Researcher: A binder for this site has to cover greasy and aromatic side chains while accommodating the charges and exposed backbone around them. The target is a ferric uptake regulator of the Fur family, from Thermodesulfobium.

Target sequence: MRMTPQRKLIIDILKSTKSHPDALWIYQNAIKKMPRMGLGTVYRTLDQLERDGEIKRIDFKGIAHYDANVNVHPHLLCSKCGKIVDISDSYDLDIKNFDLKGFKVESINLDIIGICPECQSRKGES

Starting binder: SLFDIYYHFFISIMDYFRRIGGENKELKEEMKEAAPEVKRIEKKSGDEKEREELIKKFDKLLDKVEEYIRSQQ

Predicted complex (target, then binder):
Amino acid sequence: MRMTPQRKLIIDILKSTKSHPDALWIYQNAIKKMPRMGLGTVYRTLDQLERDGEIKRIDFKGIAHYDANVNVHPHLLCSKCGKIVDISDSYDLDIKNFDLKGFKVESINLDIIGICPECQSRKGES
Amino acid sequence: SLFDIYYHFFISIMDYFRRIGGENKELKEEMKEAAPEVKRIEKKSGDEKEREELIKKFDKLLDKVEEYIRSQQ
């Protein structure tokens, strides 16, 4: 896929953060640089970038989150607020003790779902 | 696919309205009415005319959402 100004801007926005933003956050930041950027263009561009392997998508609580780090790496996911946090940039998980049922392993993903410190401290919102 | 694109769009928009306090009730109701149509289209895989009409409907919703978001800047 050729590099358009829109694709470059969206990639640059994703590289500028580790917050695993959704498409609306990306859109709001994109229109600061390209005021005529359409919301539909952002969604379609993110879909193309993910299909091309240039970014990663993490679906959590019905929302798609995006990450410029395409290497497989572990995450903490908050079940209350939906935030996604990197544990590290990569991992080494030993699966030798698992019965893989004859599957050829292509990737391993680790997501730890819990409640973040901020959500733990907010009384009356549990 | 059509489901992936608009499903994530619908959920993200509803979450955005929740975060800012639900300031546009009329637009939120339009989004709520659209969700069953996404599921109906998903069940009728291969109906290109119905998919095309749904895309047009959601594109119009996108325009309204864009105007609202820009008015909050």
């Amino acid at each position: 896929m050729r590099m358009t100004p829109q694709r470059k801007l969206i990639i640059d926005i994703l590289k500028s953060t580790k917050s695993h933003p959704d498409a609306l956050w990306i859109y709001q930041n994109a229109i600061k640089k390209m005021p005529r950027m359409g919301l539909g263009t952002v969604y379609r561009t993110l879909d193309q970038l993910e299909r091309d392997g240039e970014i990663k998508r993490i679906d959590f609580k019905g929302i798609a989150h995006y990450d410029a780090n395409v290497n497989v790496h572990p995450h903490l996911l908050c079940s209350k607020c939906g935030k996604i946090v990197d544990i590290s940039d990569s991992y080494d998980l030993d699966i030798k003790n698992f019965d893989l049922k004859g599957f050829k392993v292509e990737s391993i993903n680790l997501d730890i779902i819990g409640i973040c410190p901020e959500c733990q401290s907010r009384k009356g919102e549990s | 696919s059509l489901f992936d694109i608009y499903y994530h769009f619908f959920i993200s928009i509803m979450d955005y309205f929740r975060r800012i306090g639900g300031e546009n009730k009329e637009l939120k109701e339009e989004m709520k009415e659209a969700a069953p149509e996404v599921k109906r289209i998903e069940k009728k895989s291969g109906d290109e005319k119905e998919r095309e009409e749904l895309i047009k409907k959601f594109d119009k919703l996108l325009d309204k959402v864009e105007e609202y978001i820009r008015s909050q800047q």

Modeller: Every structure and binding effect here is computed, and none is measured. The binder meets the target through helices 1 and 3. Each trial is compared with the parent, the best design up to that point.

Researcher: The first mutation is R70→N. In helix 3, the binder's R70 hydrogen-bonds to the target's Y27 and the backbone of its P35 and M37.

Modeller: The variant is predicted to bind worse and has no reliable docked position. Asparagine is probably too short to reach that loop.

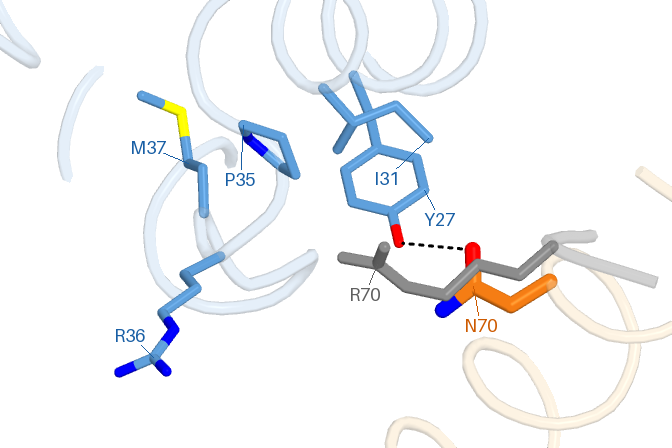
R70→N near the target's Y27, P35 and M37, with the old side chain gray, the new one orange and target residues blue. In every panel, a dashed line is a polar contact in that particular model; some don't hold up in repeat predictions, and the text doesn't count them.

Researcher: What about R70→H, replacing those same bonds, with Y7→F in helix 1, where tyrosine makes no lasting target contact?

Modeller: The pair underperforms in silico, and its placement is uncertain. Histidine also lacks arginine's reach, though Y7→F may contribute.

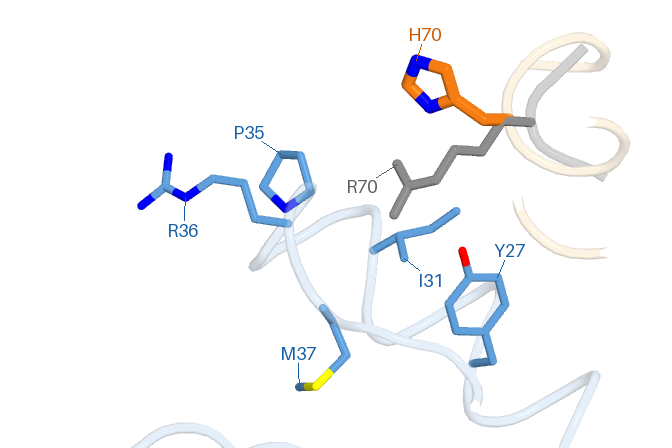
R70→H beside the target's Y27, P35 and M37.

Researcher: E66 in helix 3 touches the target's Y27, G38 and L39, and hydrogen-bonds to the L39 backbone. How does E66→V fare?

Modeller: It is predicted to destabilize the complex, leaving no dependable binding mode. Valine cannot accept that hydrogen bond, which may explain it.

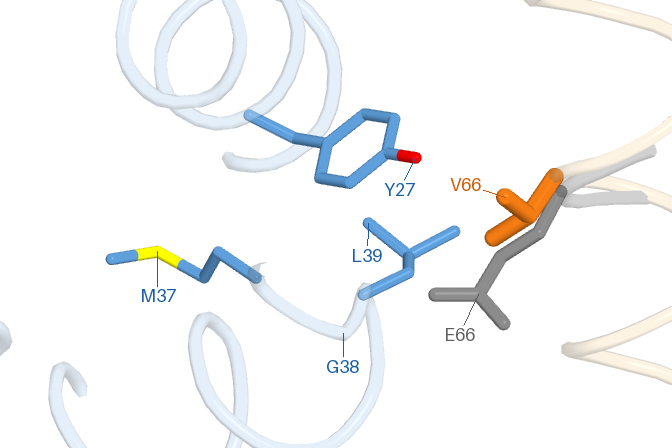
E66→V near the target's Y27, G38 and L39.

Researcher: And E66→Y, putting a ring against the same residues?

Modeller: That is predicted to bind far worse, with no trustworthy arrangement. A bulky ring probably cannot place its hydroxyl where the carboxylate sat.

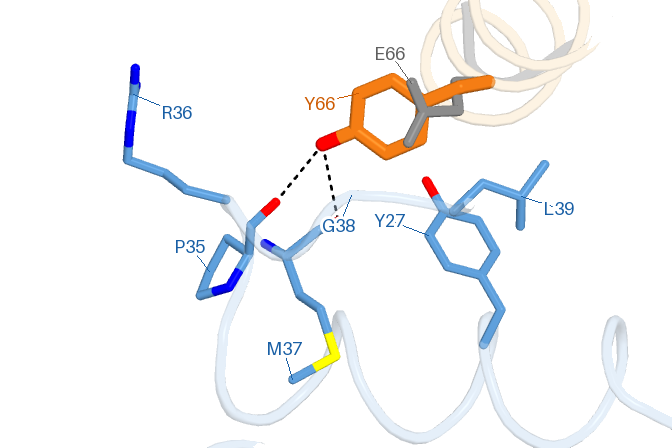
E66→Y beside the target's Y27, G38 and L39.

Researcher: In helix 1, D15 rests against the target's I63. What does D15→V do?

Modeller: Predicted binding is about the same. Valine keeps that contact, so the charge seems dispensable here.

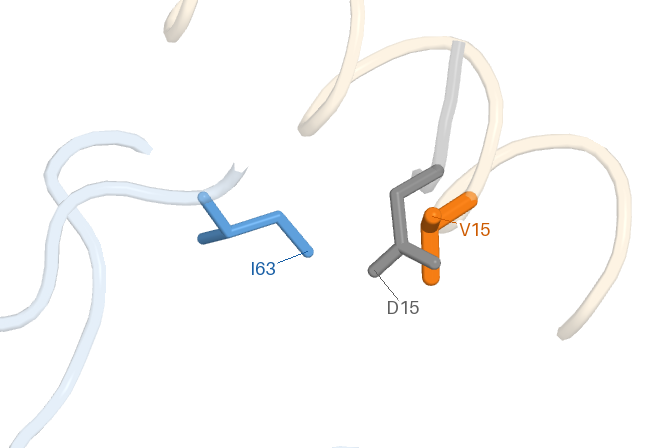
D15→V next to the target's I63.

Researcher: How about I5→L? This helix 1 isoleucine only grazes the target's Y43.

Modeller: It roughly matches the parent in silico. Leucine lies against the target's Y43 and D47, but the added contact brings no evident benefit.

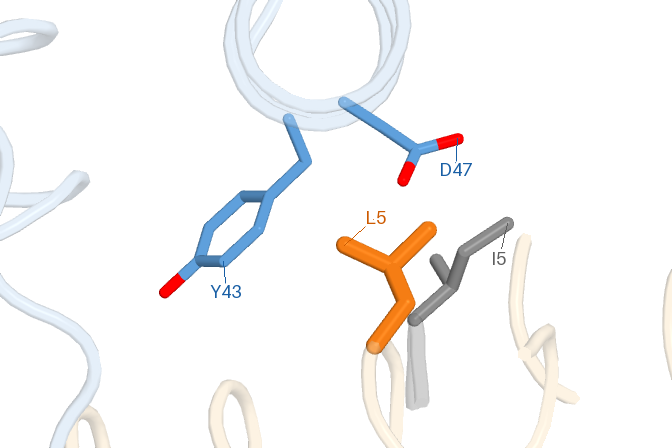
I5→L with the target's Y43 and D47.

Researcher: I11, also in helix 1, leans on the target's G62. What happens with I11→E?

Modeller: Predicted stability hardly changes. Glutamate still touches G62, suggesting that this spot tolerates a polar side chain.

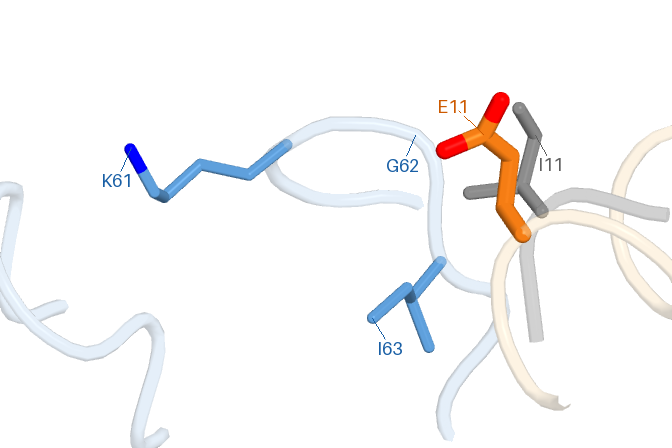
I11→E near the target's K61, G62 and I63.

Researcher: Now I11→R comes with F9→M. In helix 1, I11 touches the target's G62, and F9 its L39 and Y43.

Modeller: Together they are predicted to bind better, and this becomes the parent. R11 keeps G62 and M9 keeps only Y43. The binder's H8 loses the target's D59, and the binder's L62 loses L39. These losses don't explain the gain, and neither mutation can be credited alone.

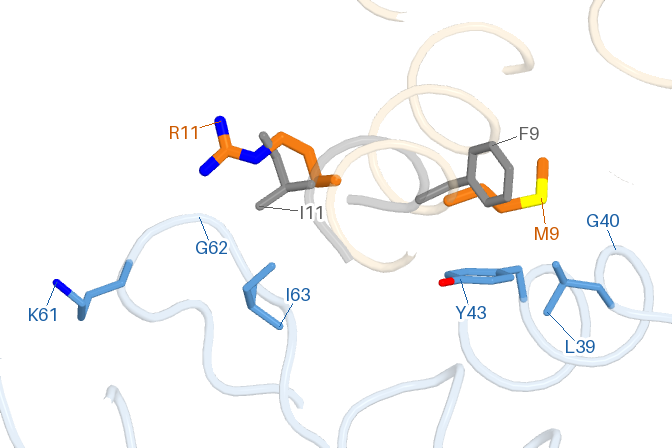
F9→M and I11→R with the target's L39, Y43 and G62.

Researcher: In this parent, E66 still touches the target's L39 and bonds to its backbone. What of E66→K?

Modeller: The model predicts far worse binding and cannot place the binder with confidence. Lysine offers a donor where the backbone likely needs an acceptor.

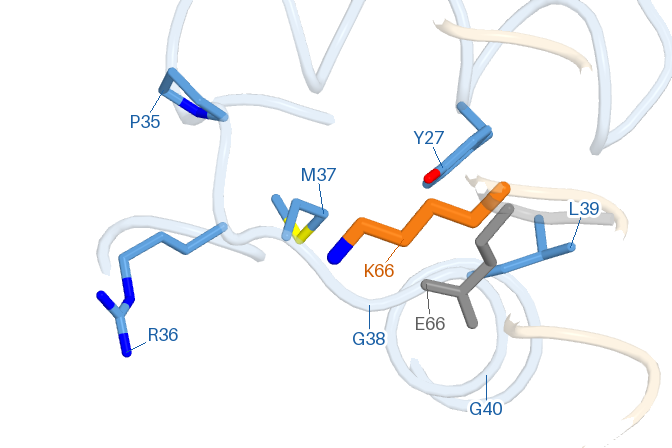
E66→K near the target's Y27, G38 and L39.

Researcher: H8 in helix 1 just brushes the target's Y43 and R57. What follows from H8→T?

Modeller: This mutation is predicted to stabilize the complex and is carried forward. T8 sits against Y43 and hydrogen-bonds to R57. The binder's I5 also gains contact with the target's R44, and E66 bonds to the target's Y27. A smaller side chain may let the helix seat more closely.

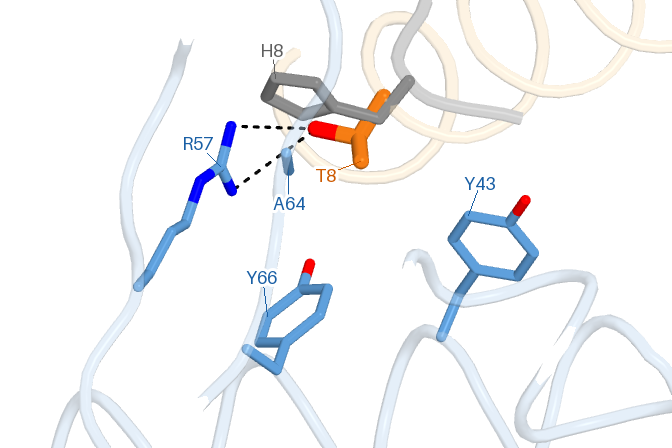
H8→T among the target's Y43, R57, A64 and Y66.

Researcher: I69 in helix 3 lies against the target's Y27 and Q28. How does I69→N compare?

Modeller: It underperforms by a wide margin in silico, without a credible docked structure. A short amide is probably a poor substitute for hydrocarbon on this patch.

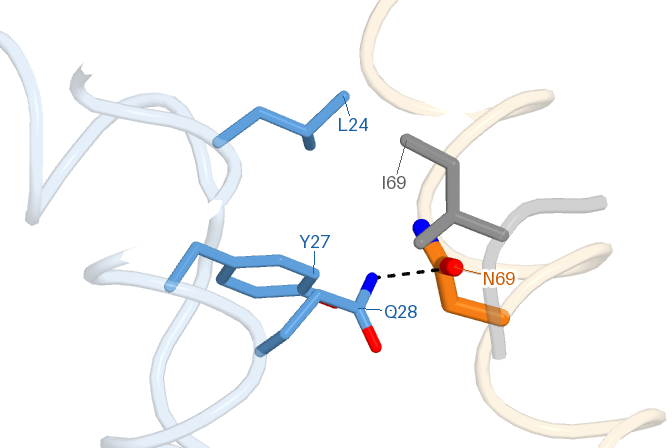
I69→N beside the target's L24, Y27 and Q28.

Researcher: What about Y16→F, where the helix 1 tyrosine covers the target's L24?

Modeller: Binding is predicted to be worse. F16 still covers L24, but the binder's S12 loses a hydrogen bond to the target's Y43. The hydroxyl may help position the helix, although no direct bond from it accounts for this.

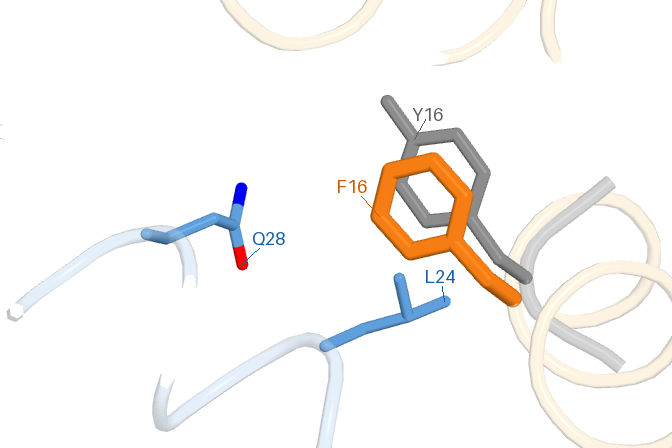
Y16→F with the target's L24 and Q28.

Researcher: And I69→T, at the isoleucine touching the target's Y27 and Q28?

Modeller: It is predicted to destabilize the complex severely, and the docking becomes unreliable. Threonine keeps the branching, so isoleucine's size and nonpolar surface seem to be what matter.

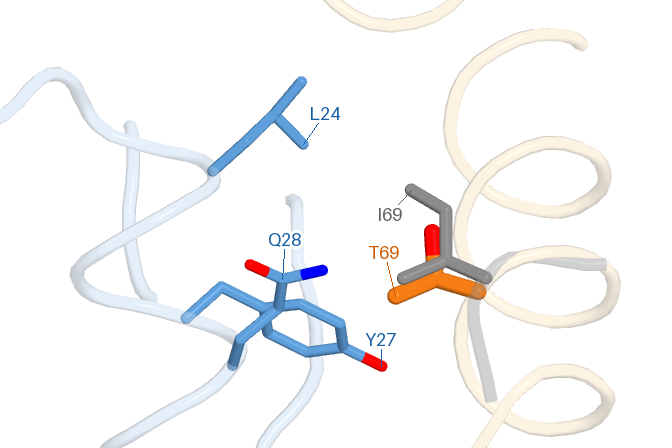
I69→T near the target's L24, Y27 and Q28.

Researcher: S12 in helix 1 touches the target's L24 and hydrogen-bonds to its Y43. What does S12→D give?

Modeller: It outperforms the parent in silico and replaces it. D12 keeps both interactions and also nestles against Y43. The binder's Q73 gains a bond to the target's Q28 backbone, while the binder's R19 loses a salt bridge to the target's D22. A carboxylate may be a better acceptor for the tyrosine hydroxyl.

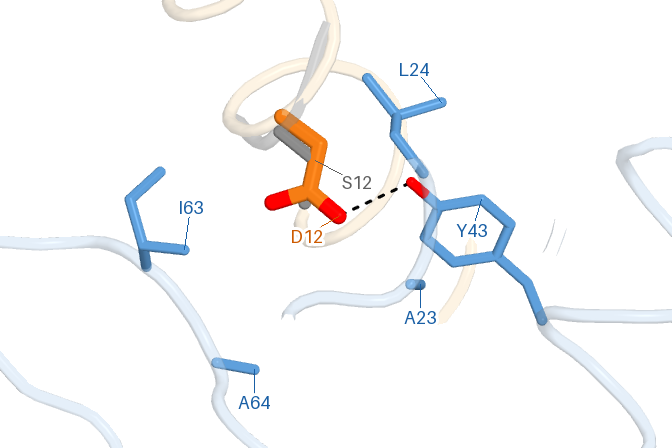
S12→D among the target's L24, Y43 and A64.

Researcher: Y16 still covers the target's L24. What happens with Y16→I?

Modeller: Far worse binding is predicted. I16 touches L24, but the binder's I69 and Q73 lose their hold on the target's Q28. That comes despite a new salt bridge from the binder's D4 to the target's R51, and D15 no longer crowding the target's D22. Tyrosine's shape may help seat both helices.

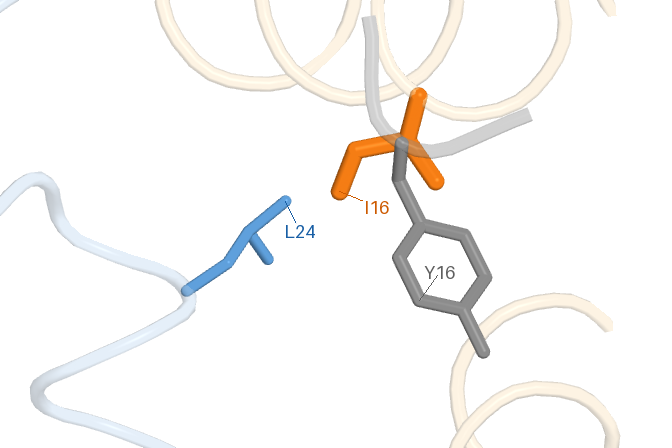
Y16→I against the target's L24.

Researcher: The binder's own D59, in helix 3, has no persistent contact with the target. What about D59→Q?

Modeller: The variant is about level with the parent in silico, so D59 stays. Glutamine also stays clear of the target, which likely explains it, though the binder's M9 now reaches the target's L39.

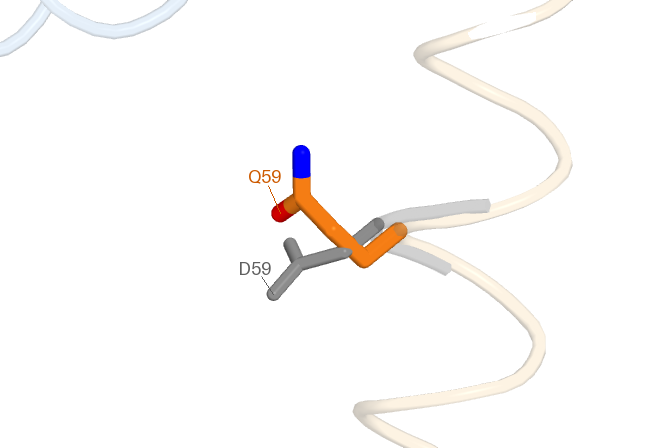
D59→Q, with no target residue close enough to draw.

Researcher: What if I5→L and D15→V come together? I5 now touches the target's R44 and D47, while D15 touches its I63 and sits near its like-charged D22.

Modeller: The combination is predicted to bind worse. L5 touches Y43 and R44, and V15 keeps I63. The binder's D12 gains a bond to the target's A64 backbone, but Q73 loses its bond to the target's Q28. Each mutation was neutral in an earlier parent, so either the pairing or the changed background may be responsible.

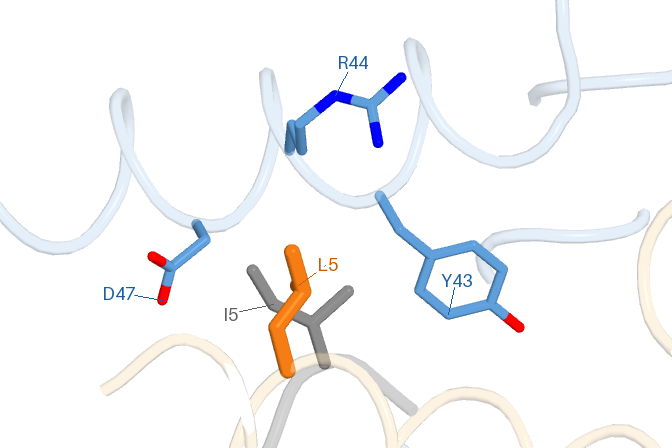
I5→L with the target's Y43, R44 and D47.

Researcher: E66 now bonds to the target's Y27 and L39 backbone, and touches its G38. How does E66→F fare?

Modeller: It underperforms heavily in silico. F66 retains only contact with L39, and the binder's Q73 loses its Q28 bond, though I5 gains the target's Y43. As with the other replacements here, the missing carboxylate is the likely cause.

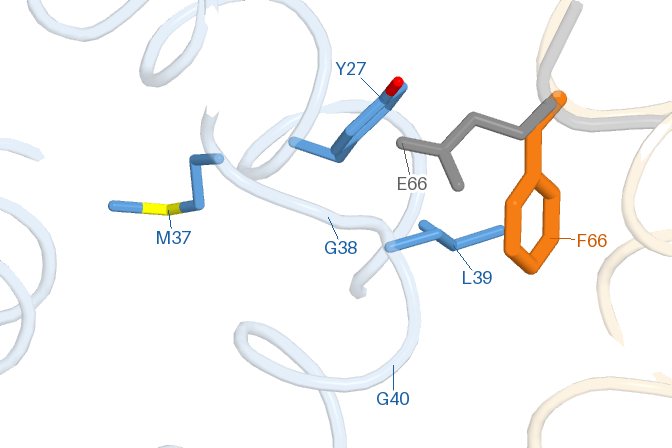
E66→F beside the target's Y27, G38 and L39.

Researcher: And I69→Q? In this parent, I69 rests on the target's Q28.

Modeller: That is predicted to destabilize the complex. Q69 touches the target's Y27, and both it and the binder's Q73 hydrogen-bond to Q28. However, the binder's E66 loses its Y27 bond and D15 moves off the target's I63. New polar bonds apparently don't make up for isoleucine's nonpolar fit.

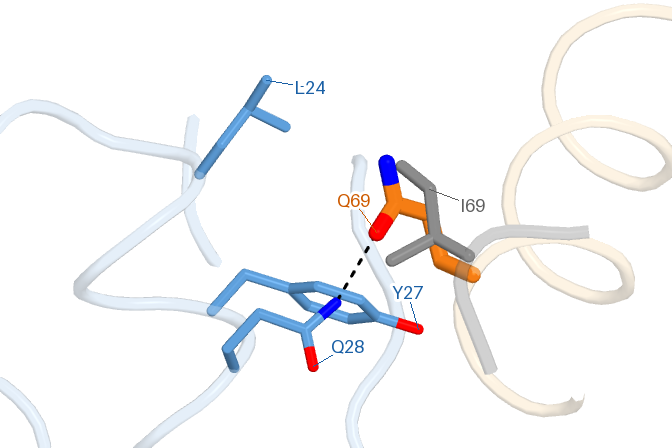
I69→Q near the target's L24, Y27 and Q28.

Researcher: Which design is best overall?

Modeller: The one carrying H8→T, F9→M, I11→R and S12→D. It is predicted to bind far better than the start, with a confidently modelled interface.

Final binder: SLFDIYYTMFRDIMDYFRRIGGENKELKEEMKEAAPEVKRIEKKSGDEKEREELIKKFDKLLDKVEEYIRSQQ

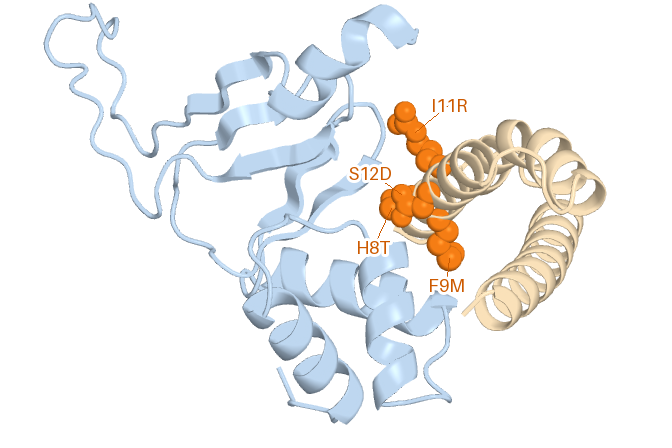
The final complex, with the target pale blue, the binder pale orange and side chains that differ from the start as orange spheres.

Researcher: So what does this target want from a binder?

Modeller: On helix 3, the predictions favor glutamate at 66 for the target's Y27 and L39 backbone, and a long donor, arginine, at 70 for its Y27 and the P35 and M37 backbone. Between them, they favor nonpolar isoleucine at 69 by the target's Q28, whose backbone also bonds to the binder's Q73.

On helix 1, they favor small, polar threonine at 8 for the target's R57, aspartate at 12 for its Y43, and tyrosine at 16 over its L24. M9 against the target's Y43 and R11, bonded to its G62 backbone, are supported only as a pair.

Binder positions 5, 15 and 59 tolerate the single changes tried, but neutral mutations may not combine safely. The predictions argue against hydrophobic, aromatic or positive residues at 66, polar ones at 69, shorter ones at 70, and giving up the ring or hydroxyl at 16.